User: The target is a TonB C-terminal domain-containing protein from unclassified Deltaproteobacteria.

Target sequence: MNRKPMTAALFALLTVSLLGTAAQADDLAQAIRSSVRSHQPAIAACYKAALAEQPTLEGKLVVRFVLGAGGETTDVQLENSTLGSVALEACVANLVEDWTFEDAGAPNGTVVSYPFVFKVDMELAQE

Starting antibody Fv: VH: EVQLVQSGAELKKPGESLKISCKASGYDLTKLKIVWVRQMPGEGLEWMGSIRPEFGTARYSLSFEGRVTFSVDKSTTTAYLQWSSLKVSDSAIYYCARQGRDPYGLSWLDPWGQGTLVTVSS VL: DIVMTQSPSSLSASVGDRVTITCRASQSISSALNWYQQKPGKAPKVLIYAASTLQSGIPSRFSGSGSGSHFTLTISSLQPEDFATYYCQESLYSSPFTFGQGTKVEIK

Here is the predicted structure of the unmutated complex.
């Protein structure tokens, strides 16, 4: 069985700066992770395009953003990156700028630092 | 067909307020960004900033922050650019444009409104 | 901010000439570059996006090339309707946008 390169597995080592109880912070962090995971296909498209230029591209990108009252993202910044791909970094940042976290119930001004991990998963492929 | 139609030319005096409009038709305004671009007489194109119509969330270039206000009326699908106090140096053509984006996060401005000439003189 | 520098600032050419305009970015922008045409008294219109993709309805005499920090717009055989000002614009990040200063193409 051949292994096929696959897009990155997104997982959250997520930091959320919250004012509130510990239980409310956990619920919010989980809602944010769930919402980010719903965007996996778009993030995967960013990675596929970047892999066309750098086939061995892997690494981590931490994106920081602030949530507005409606859950919209503001103040999107690339906090740090080990990627070495301007195209992938920009593609992810541009996607995040369009996101809305409506169901998270985040207070206005909530700060999120979300790590995106990109690696080529070994997966059996058929030709 | 997607169209952006801007309000007509303005002749104003320094210190007056002004609000110009950009009416969108042919698409769902809530999912797109509207961009404002300034072109001073005989000069190039200058990005002023953008607004997300769904939330009214605006981003301004440093040159324009605090000098102009972007807003949207979703019921009329109209974006606005506003000055509280015009200066002679605000004399320019102002364009609105839709910011489109492909699946790879690349964007360009299409379509553009026809432009609004603003003349500020004593 | 990314600084976009076009050259030349202006040029004179005859109908039928091959015209090349260059655009340099102050940092790598991959292929995230657009070209616009603006005729006097008119709004700009996009000719090329993603460095080399021709917008629907634009004549094939227009072509774009380049990646990284150096890009070119080529008009293979200049036509009377091509006398205009041309702008490059980086689109690496969706905000802010940065335009080059423009290149005016005039009749010789």
């Amino acid at each position: 069985m051949n292994r096929k390169p696959m897009t990155a597995a997104l997982f959250a080592l997520l930091t959320v700066s919250l004012l509130g109880t510990a239980a409310q912070a956990d619920d919010l962090a989980q809602a944010i992770r769930s919402s980010v995971r719903s965007h996996q296909p778009a993030i995967a498209a960013c990675y596929k395009a970047a892999l066309a230029e750098q086939p061995t591209l892997e690494g981590k990108l931490v994106v920081r953003f602030v949530l507005g009252a409606g859950g919209e993202t503001t103040d999107v910044q690339l906090e740090n990156s080990t990627l070495g791909s301007v195209a992938l970094e920009a593609c992810v940042a541009n996607l995040v700028e369009d996101w809305t976290f409506e169901d998270a119930g985040a207070p206005n001004g909530t700060v999120v630092s979300y790590p995106f991990v990109f690696k080529v998963d070994m997966e059996l492929a058929q030709e | 067909e997607v169209q952006l139609v801007q309000s007509g030319a303005e002749l104003k005096k320094p210190g007056e307020s002004l609000k110009i409009s950009c009416k969108a038709s042919g698409y769902d305004l809530t999912k797109l960004k509207i961009v404002w671009v300034r072109q001073m007489p005989g000069e190039g194109l200058e990005w002023m900033g953008s607004i997300r119509p769904e939330f009214g969330t605006a981003r301004y270039s440093l040159s324009f922050e605090g000098r102009v206000t972007f807003s949207v009326d979703k019921s009329t699908t109209t974006a606005y650019l506003q000055w509280s106090s015009l200066k002679v140096s605000d004399s320019a053509i102002y364009y609105c444009a839709r910011q489109g984006r492909d699946p790879y996060g690349l964007s360009w401005l299409d379509p553009w409104g026809q432009g609004t000439l603003v003349t500020v003189s004593s | 901010d990314i600084v976009m520098t076009q050259s030349p600032s202006s040029l004179s050419a005859s109908v039928g000439d091959r015209v090349t305009i260059t655009c340099r970015a102050s940092q790598s922008i991959s292929s995230a570059l657009n070209w616009y045409q603006q005729k006097p008294g008119k709004a700009p219109k996009v000719l090329i996006y993603a460095a080399s993709t021709l917008q629907s309805g634009i004549p094939s005499r227009f072509s774009g090339s380049g990646s990284g920090s150096h890009f070119t717009l080529t008009i293979s055989s200049l036509q009377p309707e091509d006398f205009a000002t041309y702008y490059c614009q980086e689109s690496l990040y969706s905000s802010p946008f940065t335009f080059g200063q423009g290149t005016k193409v005039e009749i010789k």

Advisor: Every structure and effect here comes from comparing computed models of the interface, not from measurement.

User: Numbering each chain sequentially, with H: for heavy, L: for light and no prefix for the target, take H:Arg59 to Phe with L:Ser94 to Thr. The arginine forms a salt bridge with Glu97, and the serine hydrogen-bonds to Asn94 and Glu97. Good idea or bad idea for binding?

Advisor: Bad idea; predicted binding drops. L:Thr94 in CDR-L3 still bonds to Glu97 but to Asn94 only through its backbone, and H:Phe59 in CDR-H2 finds no lasting partner. Lost polar contacts probably matter, though neither edit can be blamed alone.

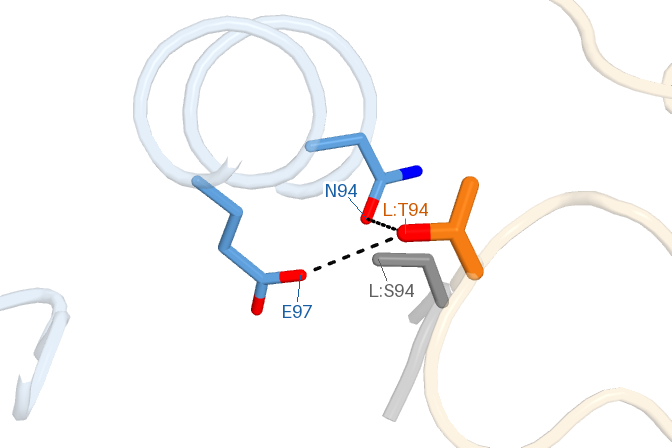
L:Ser94 to Thr beside Asn94 and Glu97, with the old side chain gray, the new one orange and target residues blue. In every panel, a dashed line is a polar contact in that particular model; the text counts only contacts that most of the models share.

User: L:Ser30 in CDR-L1 only grazes Glu53 and Ala87. Is complex formation favoured or disfavoured by L:Ser30 to Arg?

Advisor: Strongly disfavoured in the prediction. No reliable binding pose emerges, so there are no new contacts to interpret. A long, charged side chain may fit poorly at this edge.

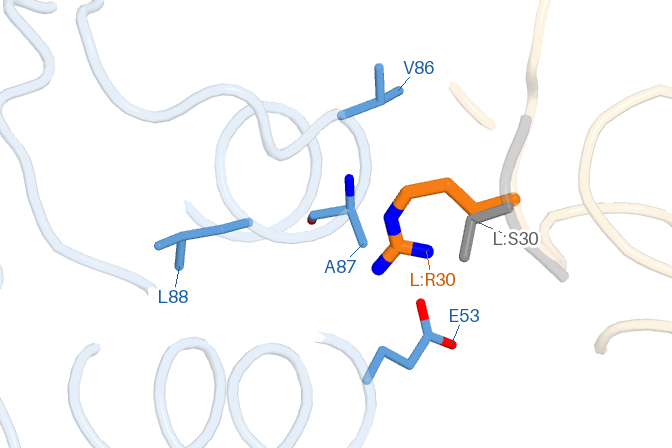
L:Ser30 to Arg, laid onto the earlier design's pose, near Glu53, Val86, Ala87 and Leu88.

User: I'm considering ordering L:Ser30 to Asp, at that same lightly touching position. Does it bind better or worse than the running best?

Advisor: Worse, as modelled. The aspartate forms a salt bridge with Lys48 and rests against Ala49, but the pose shifts, breaking the H:Lys33 bridge to Glu97 and the H:Gly105 backbone bond to Asn94. The new pairing seems to cost more than it supplies.

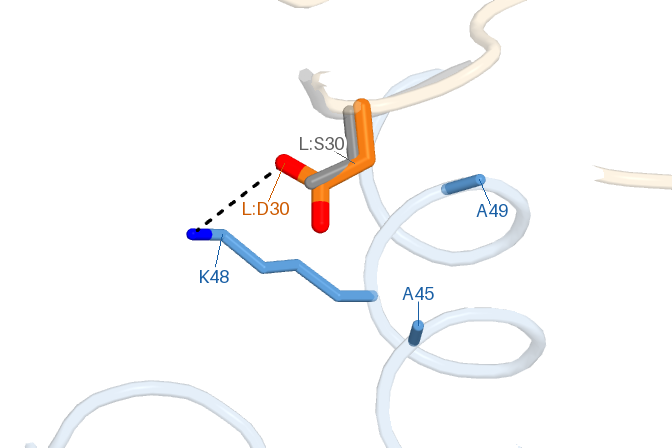
L:Ser30 to Asp near Ala45, Lys48 and Ala49, with the old binder laid onto the new pose.

User: H:Tyr104 in CDR-H3 lies against Ala45 and Ala49. Gain, loss or no change from H:Tyr104 to Pro?

Advisor: A predicted loss. Proline only brushes Cys91 and Leu95, and L:Leu92 loses its backbone bond to Asn94. Proline restricts the backbone, so the cause may be an altered loop more than the missing ring.

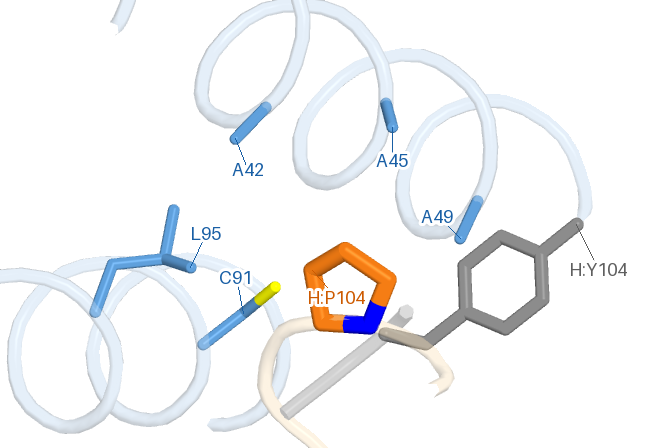
H:Tyr104 to Pro among Ala42, Ala45, Ala49, Cys91 and Leu95.

User: H:Glu54 in CDR-H2 sits near the likewise negative Glu102. True or false: compared with the running best, H:Glu54 to Arg changes binding very little.

Advisor: False; predicted binding improves. Arginine forms a salt bridge with Glu102, on a target loop. Turning repulsion into attraction likely outweighs the loss of a hydrogen bond between L:Ser94 and Asn94. This candidate replaces the start as the running best.

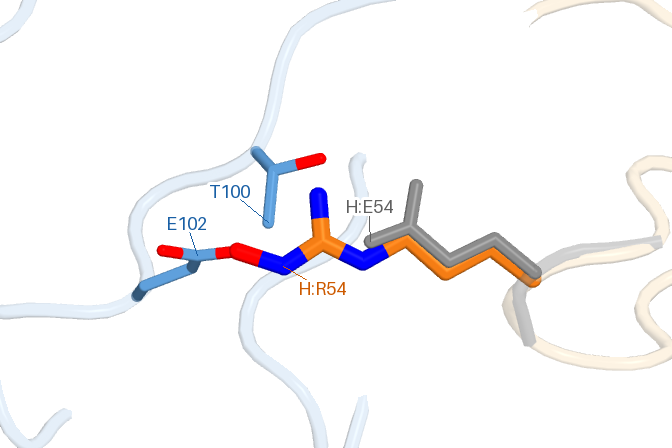
H:Glu54 to Arg beside Thr100 and Glu102.

User: H:Arg52 hydrogen-bonds to the backbone of Thr73, Glu97 and Asp98, while H:Pro103 skims Leu95. Claim: H:Arg52 to Lys with H:Pro103 to Glu binds better than the running best. Agree or disagree?

Advisor: Agree, it is predicted to bind better, and both edits carry forward. H:Lys52 lies against Glu72 and Glu97, keeps the Thr73 and Glu97 backbone bonds and adds one to the Thr73 side chain. H:Glu103 has no stable contact. Lysine may fit better between strand and helix, but the credit cannot be divided.

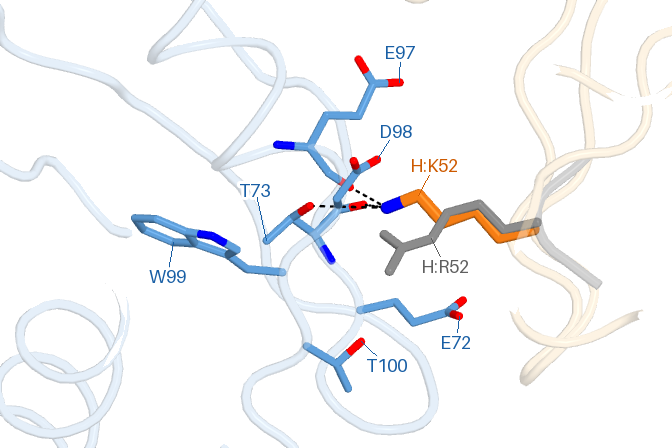
H:Arg52 to Lys with surrounding residues including Glu72, Thr73, Glu97 and Asp98.

User: L:Ser95 in CDR-L3 just reaches Glu97. L:Ser95 to Tyr: good idea or bad idea?

Advisor: Neither, really. Predicted binding holds steady. H:Lys52 gains a salt bridge with Glu97, but the tyrosine does not settle onto the target, which may be why it adds little here. The edit is not kept.

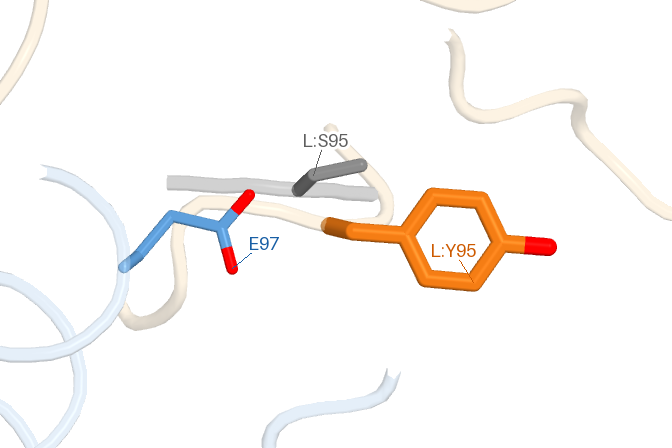
L:Ser95 to Tyr near Glu97.

User: L:Tyr93 rests on Leu78, Ala90 and Ala93, and L:Ser95 still grazes Glu97. Is complex formation favoured or disfavoured by L:Tyr93 to His with L:Ser95 to Ala?

Advisor: Disfavoured, by prediction. Histidine retains only Ala90, and alanine makes no lasting contact. A smaller, more polar ring plausibly covers this hydrophobic patch less well, although the alanine could also contribute.

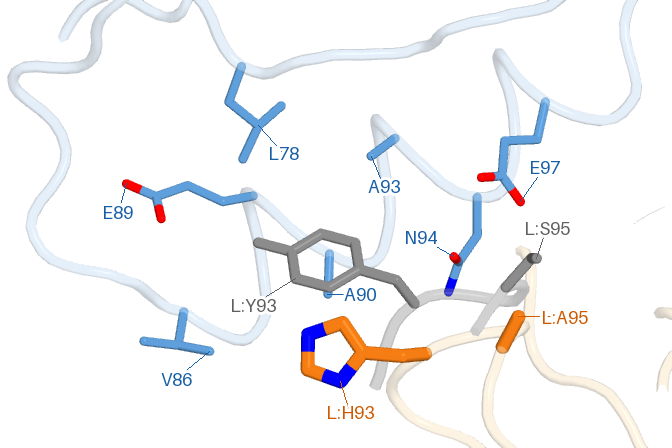
L:Tyr93 to His and L:Ser95 to Ala, with residues including Leu78, Ala90, Ala93 and Glu97.

User: L:Pro96 in CDR-L3 has no consistent contact with the target. If I order L:Pro96 to Gly, should I expect better or worse binding than the running best?

Advisor: Better; computed binding improves, and this becomes the running best. Glycine also stays off the target, while H:Thr57 newly meets Thr74. The contacts do not clearly explain the gain, though a more flexible loop might help.

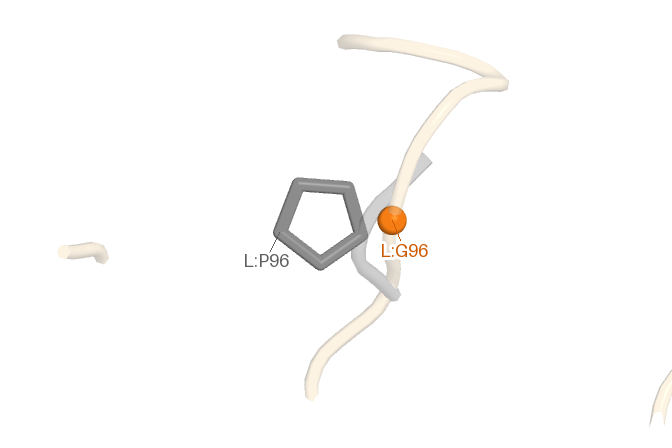
L:Pro96 to Gly, with no target residue close enough to draw.

User: H:Phe55 covers Ala69, Gly70 and Glu72, and H:Tyr104 now touches Ala45, Ala49 and Cys91. Gain, loss or no change from H:Phe55 to Leu with H:Tyr104 to Phe?

Advisor: No real change is predicted. Leucine keeps Gly70 and Glu72, and phenylalanine keeps Ala45 and Cys91. The contacts with Ala69 and Ala49 appear dispensable, unless the edits offset each other. Neither carries forward.

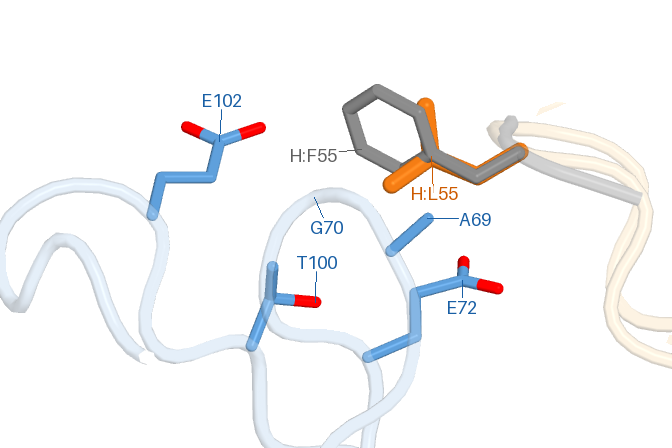
H:Phe55 to Leu near Ala69, Gly70, Glu72, Thr100 and Glu102.

User: L:Ser94 bonds to Asn94 through both backbone and side chain, while L:Ser95 brushes Glu97. True or false: L:Ser94 to Arg with L:Ser95 to Gln changes binding very little from the running best.

Advisor: False; modelled binding deteriorates. Arginine leaves Asn94 and only skims Val76 and Gln77, and glutamine finds no steady partner. Losing the close fit to Asn94 is the likely cause, though this candidate does not separate the edits.

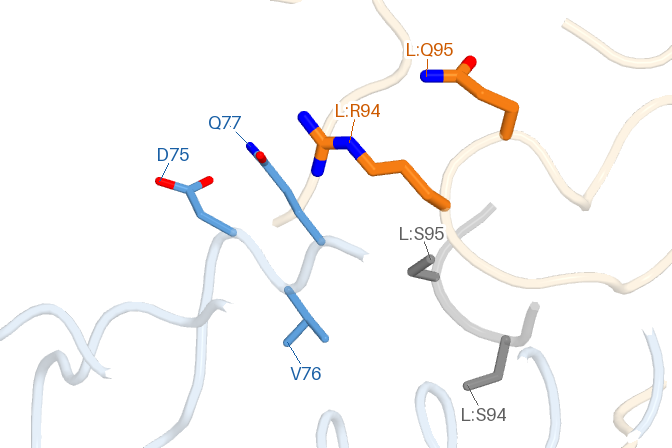
L:Ser94 to Arg and L:Ser95 to Gln near Asp75, Val76 and Gln77, with the old binder laid onto the new pose.

User: L:Tyr93 still covers Leu78, Ala90 and Ala93, and L:Ser95 hardly meets Glu97. Claim: L:Tyr93 to Phe with L:Ser95 to Tyr beats the running best. Agree or disagree?

Advisor: Agree, it is expected to bind better, and both edits are kept. Phenylalanine covers the same patch without a hydroxyl, and L:Tyr95 lies against Val76 and Glu97. H:Lys52 gains a salt bridge with Glu97, while H:Arg59 meets Asp75 and bonds to the Val76 backbone.

L:Tyr95 alone is neutral in the earlier design, so its fit may depend on L:Phe93, L:Gly96 or both.

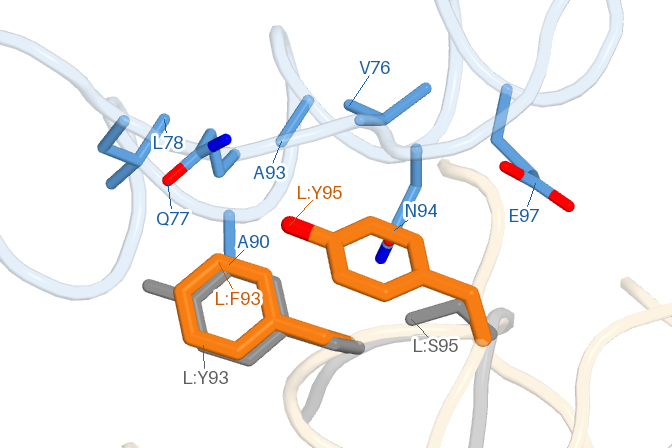
L:Tyr93 to Phe and L:Ser95 to Tyr, with residues including Val76, Leu78, Ala90, Ala93 and Glu97.

User: L:Ser94 remains pressed against Asn94 and hydrogen-bonded to it. L:Ser94 to Gln: good idea or bad idea?

Advisor: Bad idea; predicted affinity falls. Glutamine still bonds to Asn94, and also touches Glu97 and bonds to Asp98, so the contacts alone do not explain it. Serine's short side chain may offer better geometry with less flexibility to lose on binding.

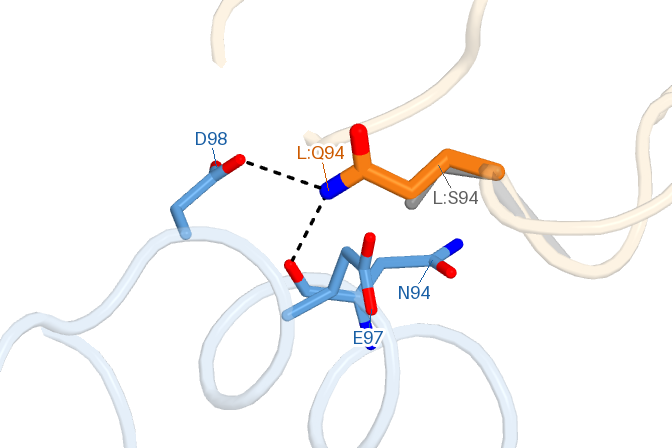
L:Ser94 to Gln beside Asn94, Glu97 and Asp98.

User: L:Tyr95 rests on Val76 and Glu97. Is complex formation favoured or disfavoured by L:Tyr95 to Arg?

Advisor: Disfavoured in the model. Arginine bonds to the Val76 backbone without pairing with Glu97. H:Arg59 loses Asp75 and Val76, and H:Lys52 loses its salt bridge. The edit seems to sacrifice ring packing and compete with basic residues already there.

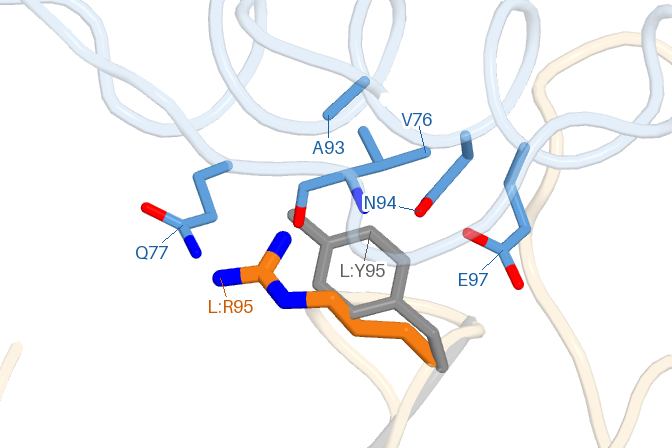
L:Tyr95 to Arg among Val76, Gln77, Ala93, Asn94 and Glu97.

User: H:Lys52 touches Glu72, hydrogen-bonds to Thr73 and pairs with Glu97. I'm deciding whether to order H:Lys52 to Met. Better or worse than the running best?

Advisor: Worse; expected binding drops. Methionine makes no stable contact, H:Phe55 slips off Ala69 and Gly70, and H:Thr57 loses its bond to Glu72. Methionine is similar in size, which suggests that the charged, hydrogen-bonding tip is what matters.

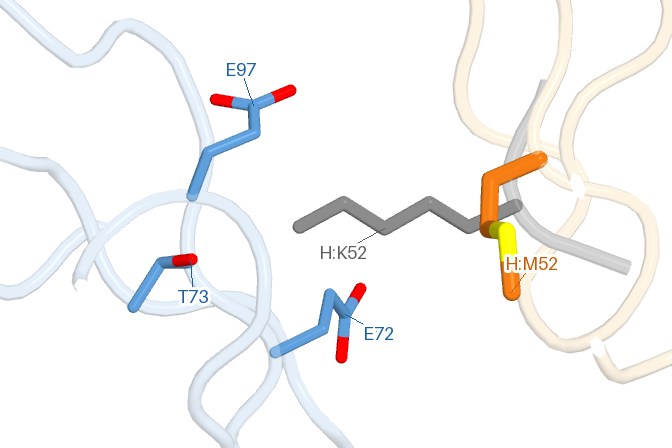
H:Lys52 to Met beside Glu72, Thr73 and Glu97.

User: In the running best, H:Tyr104 rests only on Cys91. Gain, loss or no change from H:Tyr104 to Ser?

Advisor: Essentially no change in predicted binding, so tyrosine stays. Serine scarcely reaches Cys91, implying that the ring contributes little here. That fits the idea that proline's problem is its backbone.

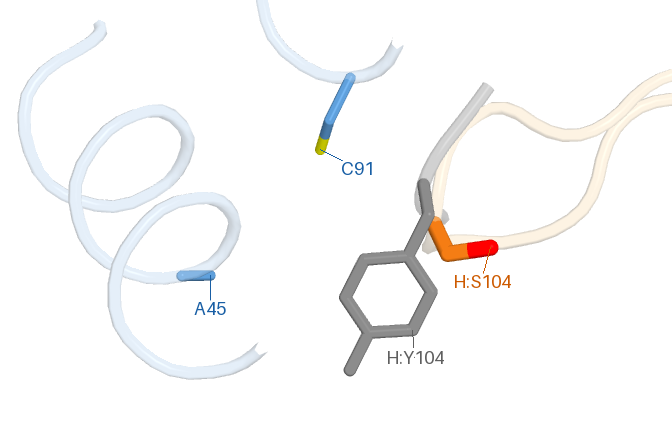
H:Tyr104 to Ser near Ala45 and Cys91.

User: Which design is best overall, and what does this target want?

Advisor: The best carries H:Arg52 to Lys, H:Glu54 to Arg, H:Pro103 to Glu, L:Tyr93 to Phe, L:Ser95 to Tyr and L:Pro96 to Gly. It is predicted to bind far better than the start, with a confidently modelled interface.

Final sequence: VH: EVQLVQSGAELKKPGESLKISCKASGYDLTKLKIVWVRQMPGEGLEWMGSIKPRFGTARYSLSFEGRVTFSVDKSTTTAYLQWSSLKVSDSAIYYCARQGRDEYGLSWLDPWGQGTLVTVSS VL: DIVMTQSPSSLSASVGDRVTITCRASQSISSALNWYQQKPGKAPKVLIYAASTLQSGIPSRFSGSGSGSHFTLTISSLQPEDFATYYCQESLFSYGFTFGQGTKVEIK

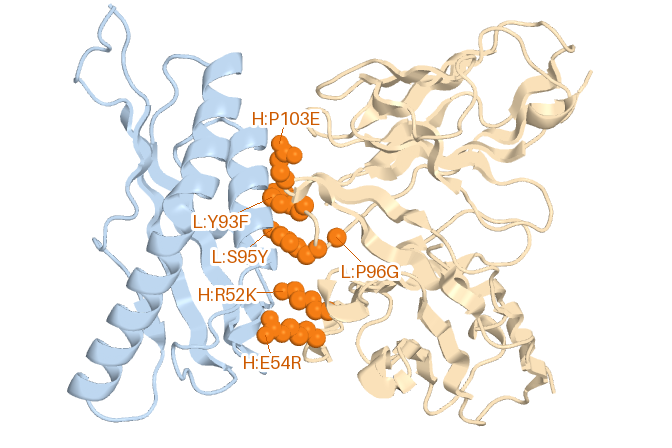
The whole final complex, with the target pale blue, the binder pale orange and side chains that differ from the start as orange spheres.

The predictions favour positive heavy-chain side chains facing the target's acids: H:Lys33 and H:Lys52 at Glu97, H:Arg101 at Asp98 and H:Arg54 at Glu102. H:Phe55, H:Thr57 and H:Arg59 line the stretch from Ala69 to Val76.

In CDR-L3, they favour hydrophobic cover, with L:Leu92 on Val86 and Ala90, L:Phe93 on Leu78, Ala90 and Ala93, and L:Tyr95 on Val76. Small, polar L:Ser94 suits Asn94 on the helix, and L:Gly96 is preferred to proline.

They disfavour arginine or aspartate replacing L:Ser30, larger residues replacing L:Ser94, arginine replacing L:Tyr95, and methionine replacing H:Lys52. H:Tyr104 tolerates a smaller residue but not proline. An added charge appears useful only when it finds a partner without displacing the surrounding network.